Researcher: The target is a phage tail tube protein from Hyphomicrobiales, possibly just one domain: MDNKGGRVSISINGVNYSPREASVKISPTTVEMENGANGDGTGYSTVKPVLAAADISFDRGQTSGIKWDNAMLLADINVTVNEMDTGVSHLLTSARWSGRPELDTATGEITGLKVETDKYQAV

The starting binder is a 90-residue minibinder: SALVEMAKRNLERRRRVLAGEEPDPLEANRFTLEEAKQHYQALLNQWIEEMDDEEKRRRLQELYDRGIERVRSHEDLDRLFEEVYEIIIQ

Predicted structure:
């Protein structure tokens, strides 16, 4: 059975966080395809530039050093995501937070945030 | 292990880059040296935490403590991490 991942370590501006019950969804490409049909019924494709992104959820207890406030959202950040079970790492540089934090008071999970950048590399 | 496979993969990529078979991915994506250093400092710290072998962990910690501050170029960083990967593979 192939290891499909699961455990991640996240560093934000050099500070490590290990969200054990959270996930990271990586959008590694900086282009998006739009497909359509011409008036004669043939198909076409166009290419739309987009930002690479990481959707991150956190466990509140793992993020005790983060103040979830407006100033945090305005900062430029470097994010390092290490997939511990596969050994693949994702480097998001000069990124910005997008969205806003939503705290689930029943579970302690913080969601609703992504980071976006045009400087992405997997290693 | 995942660390050993990661280390083997990165040494082979380094070989391909040095042979001119593919571009250096950090340079192709315009990472500055300081951006690269921050990412790789974070990765090395995480890999040290994952390392079960006590002697390998000690050797990696020495490289972490003394090596990254002294990196002055992308080539220095690449050479440092060749050592890191070689320790992991042993």
């Amino acid at each position: 059975m192939d290891n499909k991942g699961g455990r991640v370590s996240i560093s934000i501006n050099g500070v490590n966080y290990s969200p054990r019950e959270a996930s990271v969804k990586i959008s590694p490409t900086t282009v998006e395809m739009e497909n359509g049909a011409n008036g004669d019924g043939t198909g076409y494709s166009t290419v739309k530039p987009v930002l690479a992104a990481a959707d991150i959820s956190f466990d509140r207890g793992q993020t005790s050093g983060i103040k979830w406030d407006n100033a945090m959202l305005l900062a430029d950040i470097n994010v390092t995501v290490n997939e511990m079970d596969t050994g693949v790492s994702h480097l998001l540089t000069s990124a910005r937070w997008s969205g806003r934090p939503e705290l689930d008071t029943a579970t302690g999970e913080i969601t609703g945030l992504k980071v976006e950048t045009d400087k992405y590399q997997a290693v | 292990s995942a660390l050993v496979e990661m280390a083997k993969r990165n040494l082979e990529r380094r070989r391909r880059v040095l042979a001119g078979e593919e571009p250096d991915p950090l340079e192709a994506n315009r990472f500055t040296l300081e951006e690269a250093k921050q990412h790789y400092q974070a990765l090395l710290n995480q890999w040290i935490e994952e390392m079960d072998d006590e002697e390998k962990r000690r050797r990696l910690q020495e490289l972490y403590d003394r090596g990254i501050e002294r990196v002055r170029s992308h080539e220095d960083l690449d050479r440092l991490f060749e050592e890191v990967y070689e320790i992991i593979i042993q």

How does it sit?

Modeller: Every structure here is a prediction, and every effect on binding is a computational judgment of the modelled interface, with nothing measured. The binder's second helix lies across the target's strands, with His39 and Leu43 against target Thr80. Its first helix meets the target loop around Asp85, and its connecting loop reaches target Gln121.

Researcher: Round one puts serine in place of Ala28, leucine in place of Phe31 and aspartate in place of Ala42. What happens?

Modeller: Ala28 has no lasting contact, Phe31 covers target Leu91, Thr93 and Lys119 through Gln121, and Ala42 meets target Thr80. The set is computed to be favorable and becomes the parent sequence. Ser28 grazes Gln121, Leu31 keeps Leu91 and Gln121, and Asp42 reaches target Ser11 and hydrogen-bonds to Thr80. A carboxylate plausibly suits those hydroxyls, but no substitution is isolated.

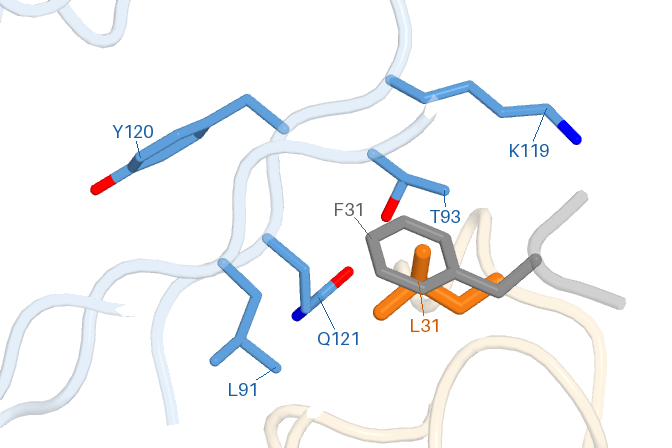
Leucine in place of Phe31 near target Leu91 and Gln121, with the old side chain gray, the new orange and target residues blue. These views use one predicted model apiece and draw its polar contacts as dashes; only those that persist from model to model count as bonds in the text.

Researcher: What about alanine in place of both Ser28 and Asp42, with glutamate in place of Asp78?

Modeller: Ser28 and Asp42 hold the contacts just described, while Asp78 is off the interface. This is computed to be unfavorable, so the parent stays. Ala42 touches only target Thr80, and the first helix's contacts rearrange. Losing aspartate's polar reach may contribute.

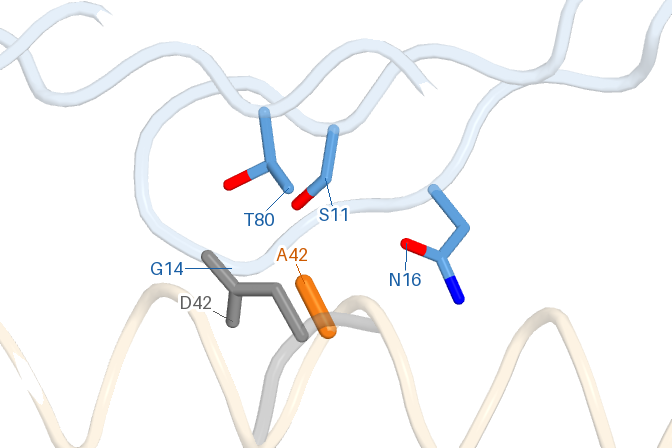
Alanine in place of Asp42, with target Ser11 and Thr80.

Researcher: And glutamate in place of Leu26, with arginine in place of Asn29?

Modeller: Leu26 has no persistent partner, and Asn29 only brushes target Gln121. The pair is computed to be neutral and is not kept. Both new side chains merely skim the target near Gln121, probably leaving their charges in water.

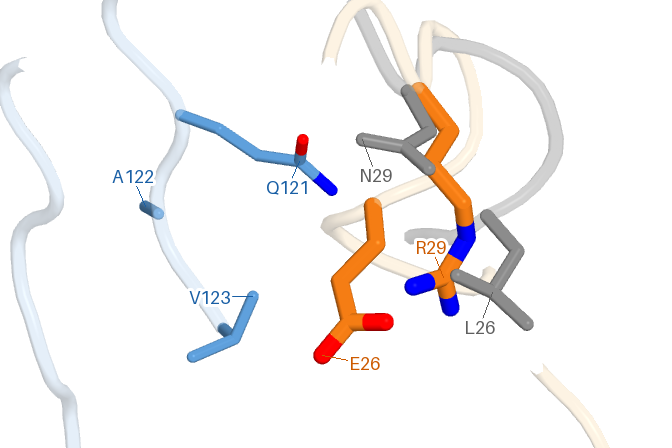
Glutamate in place of Leu26 and arginine in place of Asn29, with target Gln121 and Val123.

Researcher: How about glutamine in place of Glu50 and methionine in place of Leu60?

Modeller: Glu50 forms a salt bridge with target Arg7 and leans on target Met84; Leu60 is away from the target. The result is computed to be unfavorable. Gln50 hydrogen-bonds to target Asn82 and the Met84 backbone, which perhaps fails to repay the lost charge pairing.

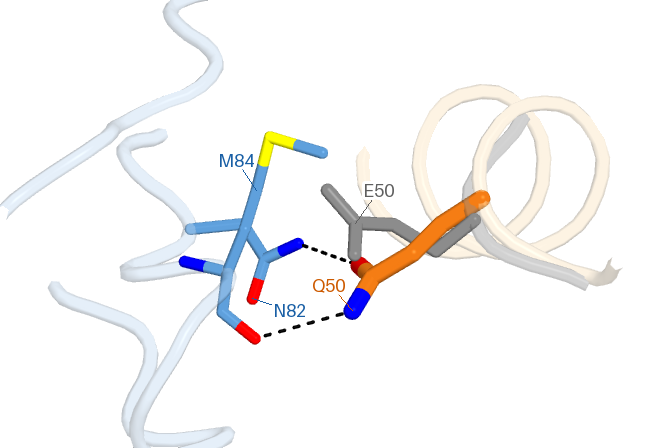
Glutamine in place of Glu50 near target Asn82 and Met84, with the old binder overlaid on the new pose.

Researcher: Next is glutamate in place of Arg13, with phenylalanine in place of Leu43.

Modeller: Arg13 hydrogen-bonds to the backbone of target Thr86, and Leu43 nestles against target Thr80, Asn82 and Ser89. This is computed to be strongly unfavorable, with no reliable placement of the binder. Glutamate cannot donate arginine's hydrogen bond, and a ring may crowd leucine's site; either could be responsible.

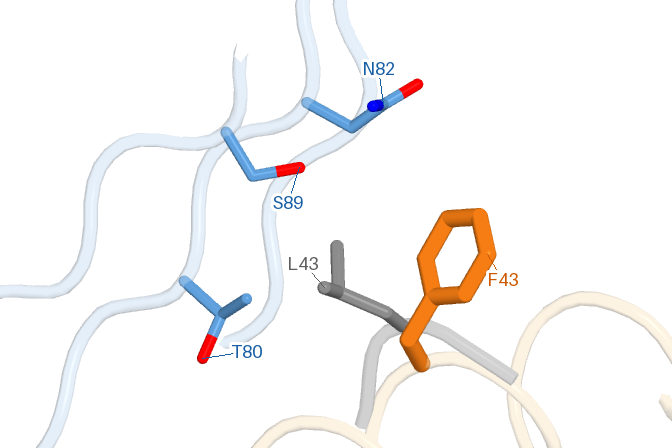
Phenylalanine in place of Leu43, overlaid on the parent's pose, with target Thr80, Asn82 and Ser89.

Researcher: What of leucine in place of Arg30 and lysine in place of Gln46?

Modeller: Arg30 bonds to the backbone of target Asp118 and, through its own backbone, to target Gln121. Gln46 touches target Ser9 and hydrogen-bonds to Ser11 and the Thr80 backbone. The pair is computed to be highly unfavorable, leaving the binding mode uncertain. Burying lysine's charge against the strands could be costly, though Leu30 may share the blame.

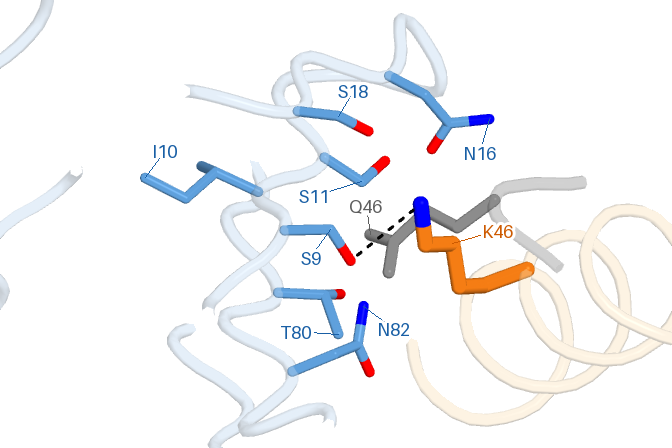
Lysine in place of Gln46, with target Ser9, Ser11 and Thr80.

Researcher: Suppose we have leucine in place of Pro25, isoleucine in place of Gln46 and tyrosine in place of Trp47.

Modeller: Pro25's backbone bonds to target Gln121, Gln46 spans the target's two serines, and Trp47 rests against target Asn82 and hydrogen-bonds to it. The combination is computed to be neutral, so the parent stands. Ile46 covers Ser9 and Ser11 and Tyr47 keeps the Asn82 bond, while Leu25 and Asp42 lose contact. Gains and losses may cancel.

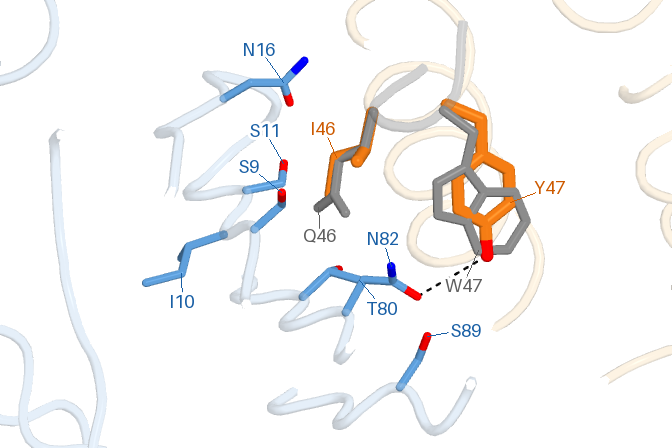
Isoleucine in place of Gln46 and tyrosine in place of Trp47, with target Ser9, Ser11 and Asn82.

Researcher: And phenylalanine in place of Leu31, with leucine in place of Gln46?

Modeller: Leu31 contacts target Leu91 and Gln121, and Gln46 has its same polar bonds. This is computed to be neutral and is set aside. Phe31 regains its broad footprint, and Leu46 spreads over target Ser9, Ile10, Ser11 and Asn16. Nonpolar packing apparently can stand in for glutamine's hydrogen bonds.

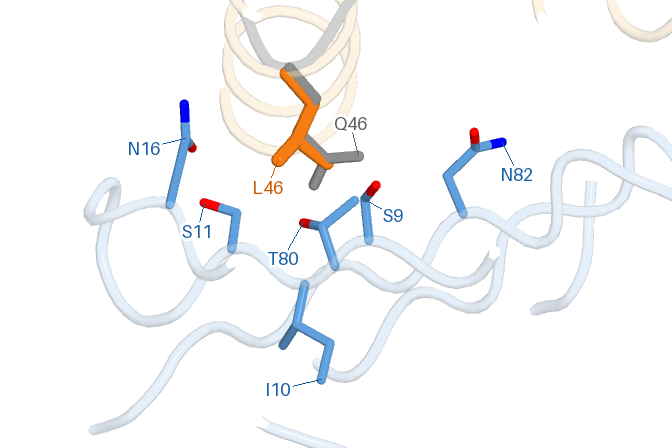
Leucine in place of Gln46, with target Ser9, Ile10, Ser11 and Asn16.

Researcher: What follows from valine in place of Asn29, alanine in place of Glu35 and histidine in place of Asp42?

Modeller: Asn29 grazes target Gln121, Glu35 meets target Thr93 and pairs with Lys119, and Asp42 lies by target Ser11 and Thr80. The set is computed to be very unfavorable, and no dependable complex emerges. Removing the salt bridge and adding a ring at 42 are both plausible causes.

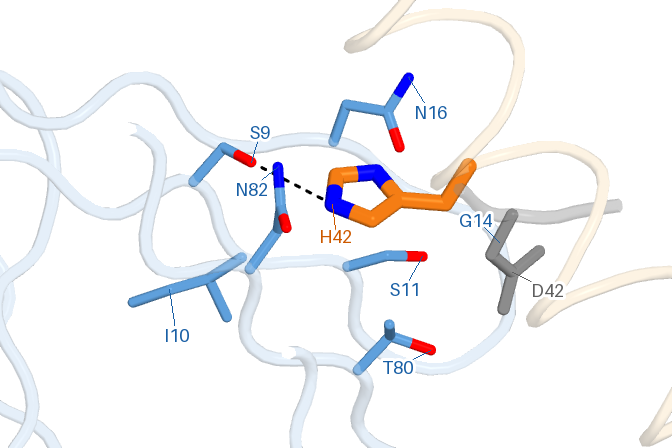
Histidine in place of Asp42, with target Ser11 and Thr80.

Researcher: Then tryptophan in place of Met6, arginine in place of Ser28 and glutamine in place of Asn29?

Modeller: Met6 lies against target Met84, while the other two lightly touch target Gln121. These are computed to be strongly unfavorable, with the binder's position unresolved. Rigid tryptophan may not fit where flexible methionine does, though the loop substitutions could also matter.

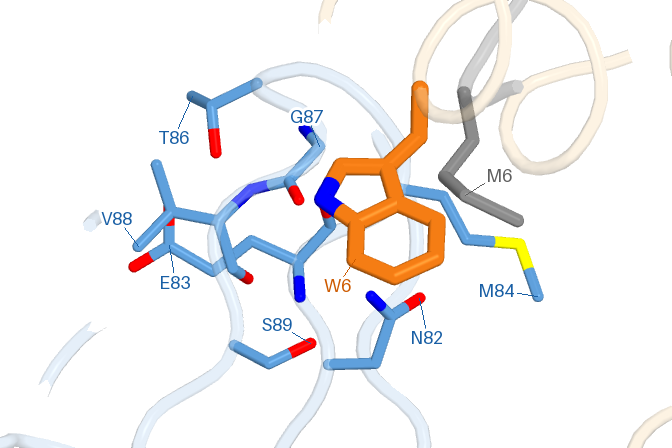
Tryptophan in place of Met6, overlaid on the parent's pose, with target Met84 and Gly87.

Researcher: How about tyrosine in place of Ala2 and phenylalanine in place of Met6?

Modeller: Both original residues face target Met84, Ala2 only faintly. The pair is computed to be highly unfavorable. Tyr2 reaches target Ser9 and Met84, and Phe6 meets Asn82, Met84, Gly87 and Val88, but the binder shifts and Asp42 loses its partners. The added bulk seems to pry the second helix out of position.

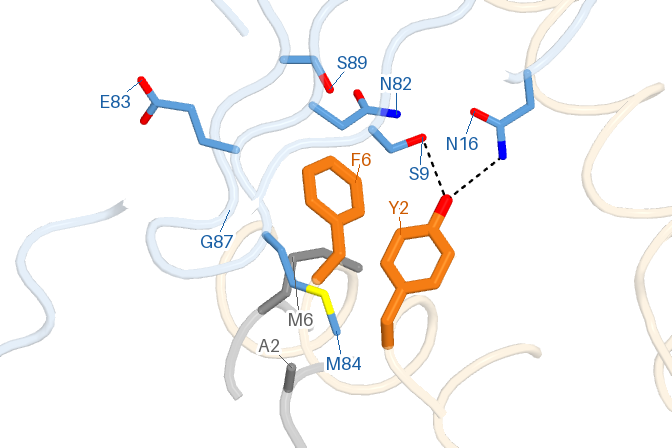
Tyrosine in place of Ala2 and phenylalanine in place of Met6, with target Ser9, Asn82 and Met84.

Researcher: And serine in place of Asp42, with aspartate in place of Asn45?

Modeller: Asp42 hydrogen-bonds to target Thr80, and Asn45 skims target Gly14 and Asn16. This is computed to be unfavorable, even though Ser42 bonds to target Ser11 and Asp45 to Asn16. The first helix rearranges much as it does with Ala42, hinting that aspartate helps set the binder's position.

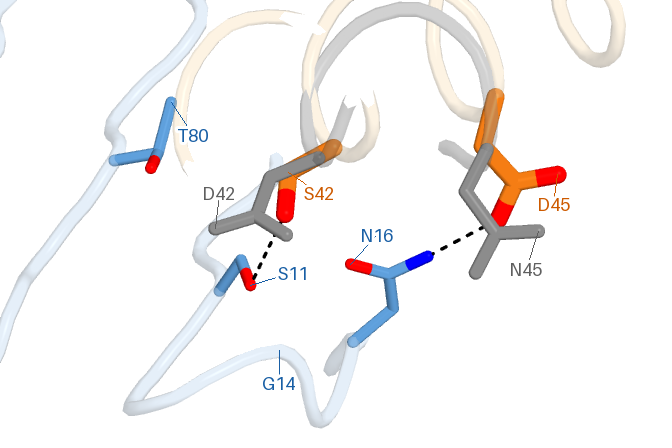
Serine in place of Asp42 and aspartate in place of Asn45, with target Ser11, Asn16 and Thr80.

Researcher: What about threonine in place of Gln38, asparagine in place of Leu43 and lysine in place of Trp47?

Modeller: Gln38 brushes target Asn78, while Leu43 and Trp47 together cover target Asn82 and its surroundings. The set is computed to be severely unfavorable, without a trustworthy binding mode. Making two central hydrophobic residues polar probably removes important packing.

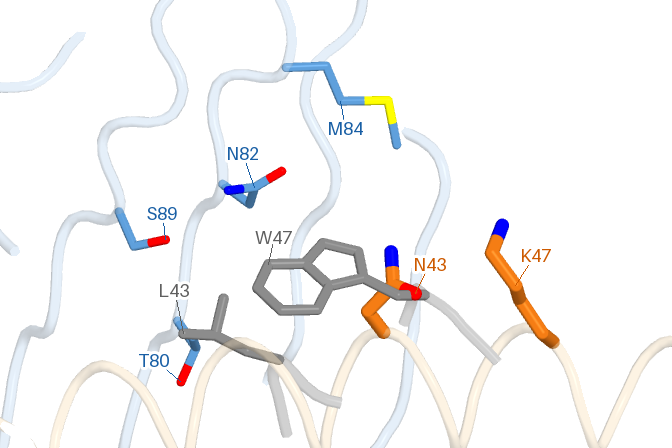
Asparagine in place of Leu43 and lysine in place of Trp47, overlaid on the parent's pose, with target Thr80, Asn82 and Ser89.

Researcher: Now valine in place of Ala2 and lysine in place of Arg30?

Modeller: Ala2 grazes target Met84, and Arg30 bonds to target Asp118 and Gln121. The change is computed to be neutral and is not adopted. Val2 settles against Met84, and Lys30 keeps only its backbone bond to Gln121, suggesting that the Asp118 bond is dispensable.

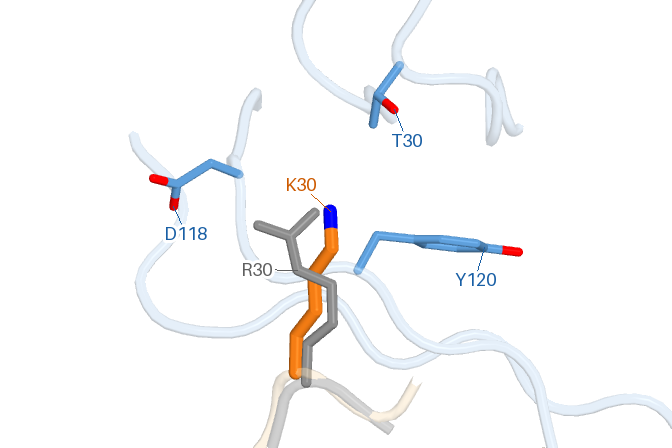
Lysine in place of Arg30, with target Asp118 and Tyr120.

Researcher: And valine in place of Glu27, with isoleucine in place of Gln46?

Modeller: Glu27 has no regular partner, and Gln46 touches target Ser9, Ser11 and Thr80. This pair is computed to be favorable and becomes the parent sequence. Ile46 covers both serines, Val27 stays off the target, and Asp42's bond to Thr80 disappears. Isoleucine may shield that patch well, but it also appears in a neutral combination, so Val27 could contribute indirectly.

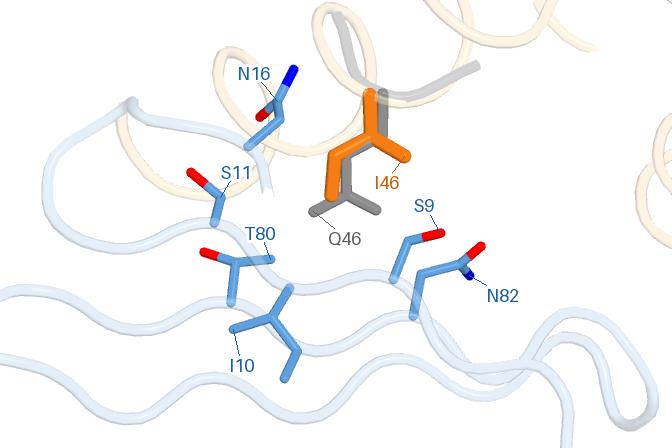
Isoleucine in place of Gln46, with target Ser9, Ser11 and Thr80.

Researcher: From there, what about arginine in place of Leu26 and glycine in place of Ile46?

Modeller: Leu26 is clear of the target, and Ile46 covers the target's serines. The outcome is computed to be strongly unfavorable. Arg26 finds no partner, and Gly46 hardly reaches target Asn16. Glycine likely leaves a gap and loosens the helix.

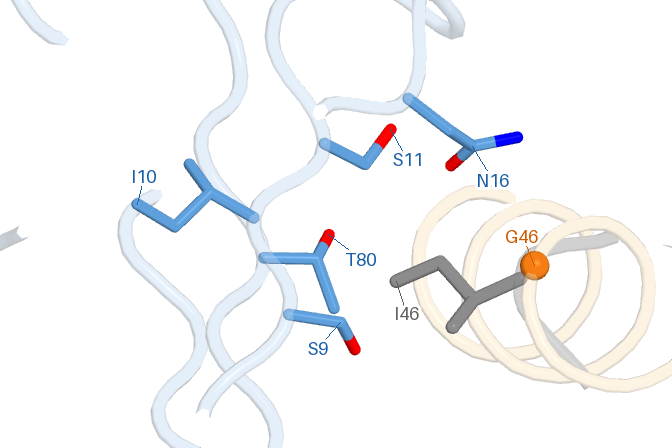
Glycine in place of Ile46, with target Ser9, Ser11 and Asn16.

Researcher: And valine in place of Ala2, isoleucine in place of Leu31 and lysine in place of Glu35?

Modeller: Ala2 skims target Arg7 and Met84, Leu31 contacts target Leu91, Thr93 and Gln121, and Glu35 pairs with target Lys119. The set is computed to be unfavorable. The binder shifts: Val2 meets target Asp85 and Thr86, Ile31 leaves Leu91, and Lys35 pairs with target Asp76. Repulsion from Lys119 may drive that move.

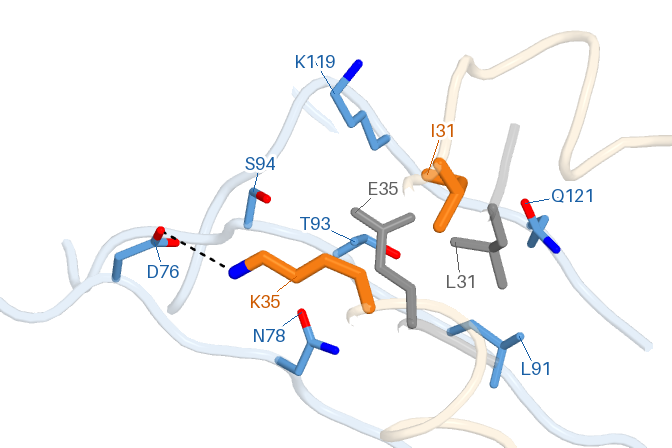
Isoleucine in place of Leu31 and lysine in place of Glu35, with target Asp76, Leu91 and Lys119.

Researcher: What about tyrosine in place of Pro25 and threonine in place of Ile46?

Modeller: Pro25 grazes target Ala122, and Ile46 lies over target Ser9 and Ser11. This is computed to be highly unfavorable. Tyr25 makes no lasting contact, Thr46 trades the serines for target Asn16, and Trp47 loses its bond to target Asn82. Threonine may be too small to fill the site.

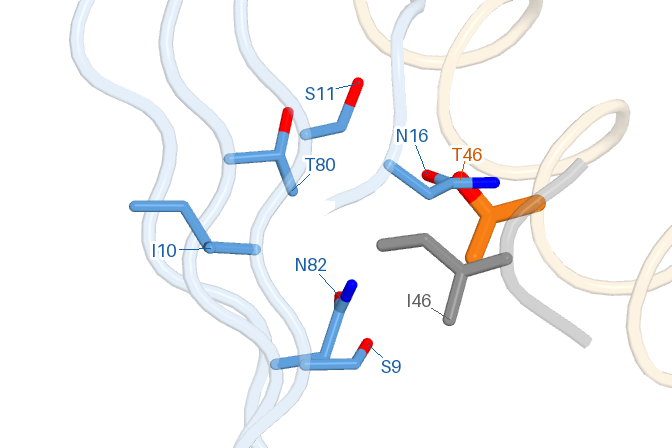
Threonine in place of Ile46, with target Ser9, Ser11 and Asn16.

Researcher: Which design comes out best overall?

Modeller: The one carrying Val27, Ser28, Leu31, Asp42 and Ile46, whose confidently modelled interface is computed to be far more favorable than the starting one: SALVEMAKRNLERRRRVLAGEEPDPLVSNRLTLEEAKQHYQDLLNIWIEEMDDEEKRRRLQELYDRGIERVRSHEDLDRLFEEVYEIIIQ

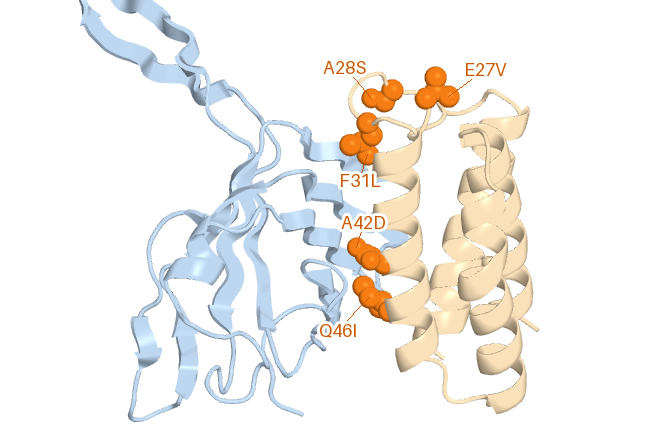
The whole final complex, with the target pale blue, the binder pale orange and side chains differing from the start as orange spheres.

Researcher: So what does this target want?

Modeller: The predictions favor a second helix that covers the target's strands closely: leucine at 43 and an aromatic hydrogen-bond donor at 47 over target Asn82, and a sizeable uncharged residue at 46, isoleucine in the best design, over target Ser9 and Ser11. His39, never varied, bonds to target Thr80 and Thr93. Acidic residues are favored at 35, facing target Lys119, and at 42 and 50. Leucine or phenylalanine suits 31, over target Leu91, while Met6 and Arg13 hold the first helix against the target loop.

The predictions disfavor aromatic bulk at 6, a ring or polar group at 43, lysine, glycine or threonine at 46, and charge reversal at 13 or 35. Because these substitutions all come in combinations, each single-position preference remains an inference.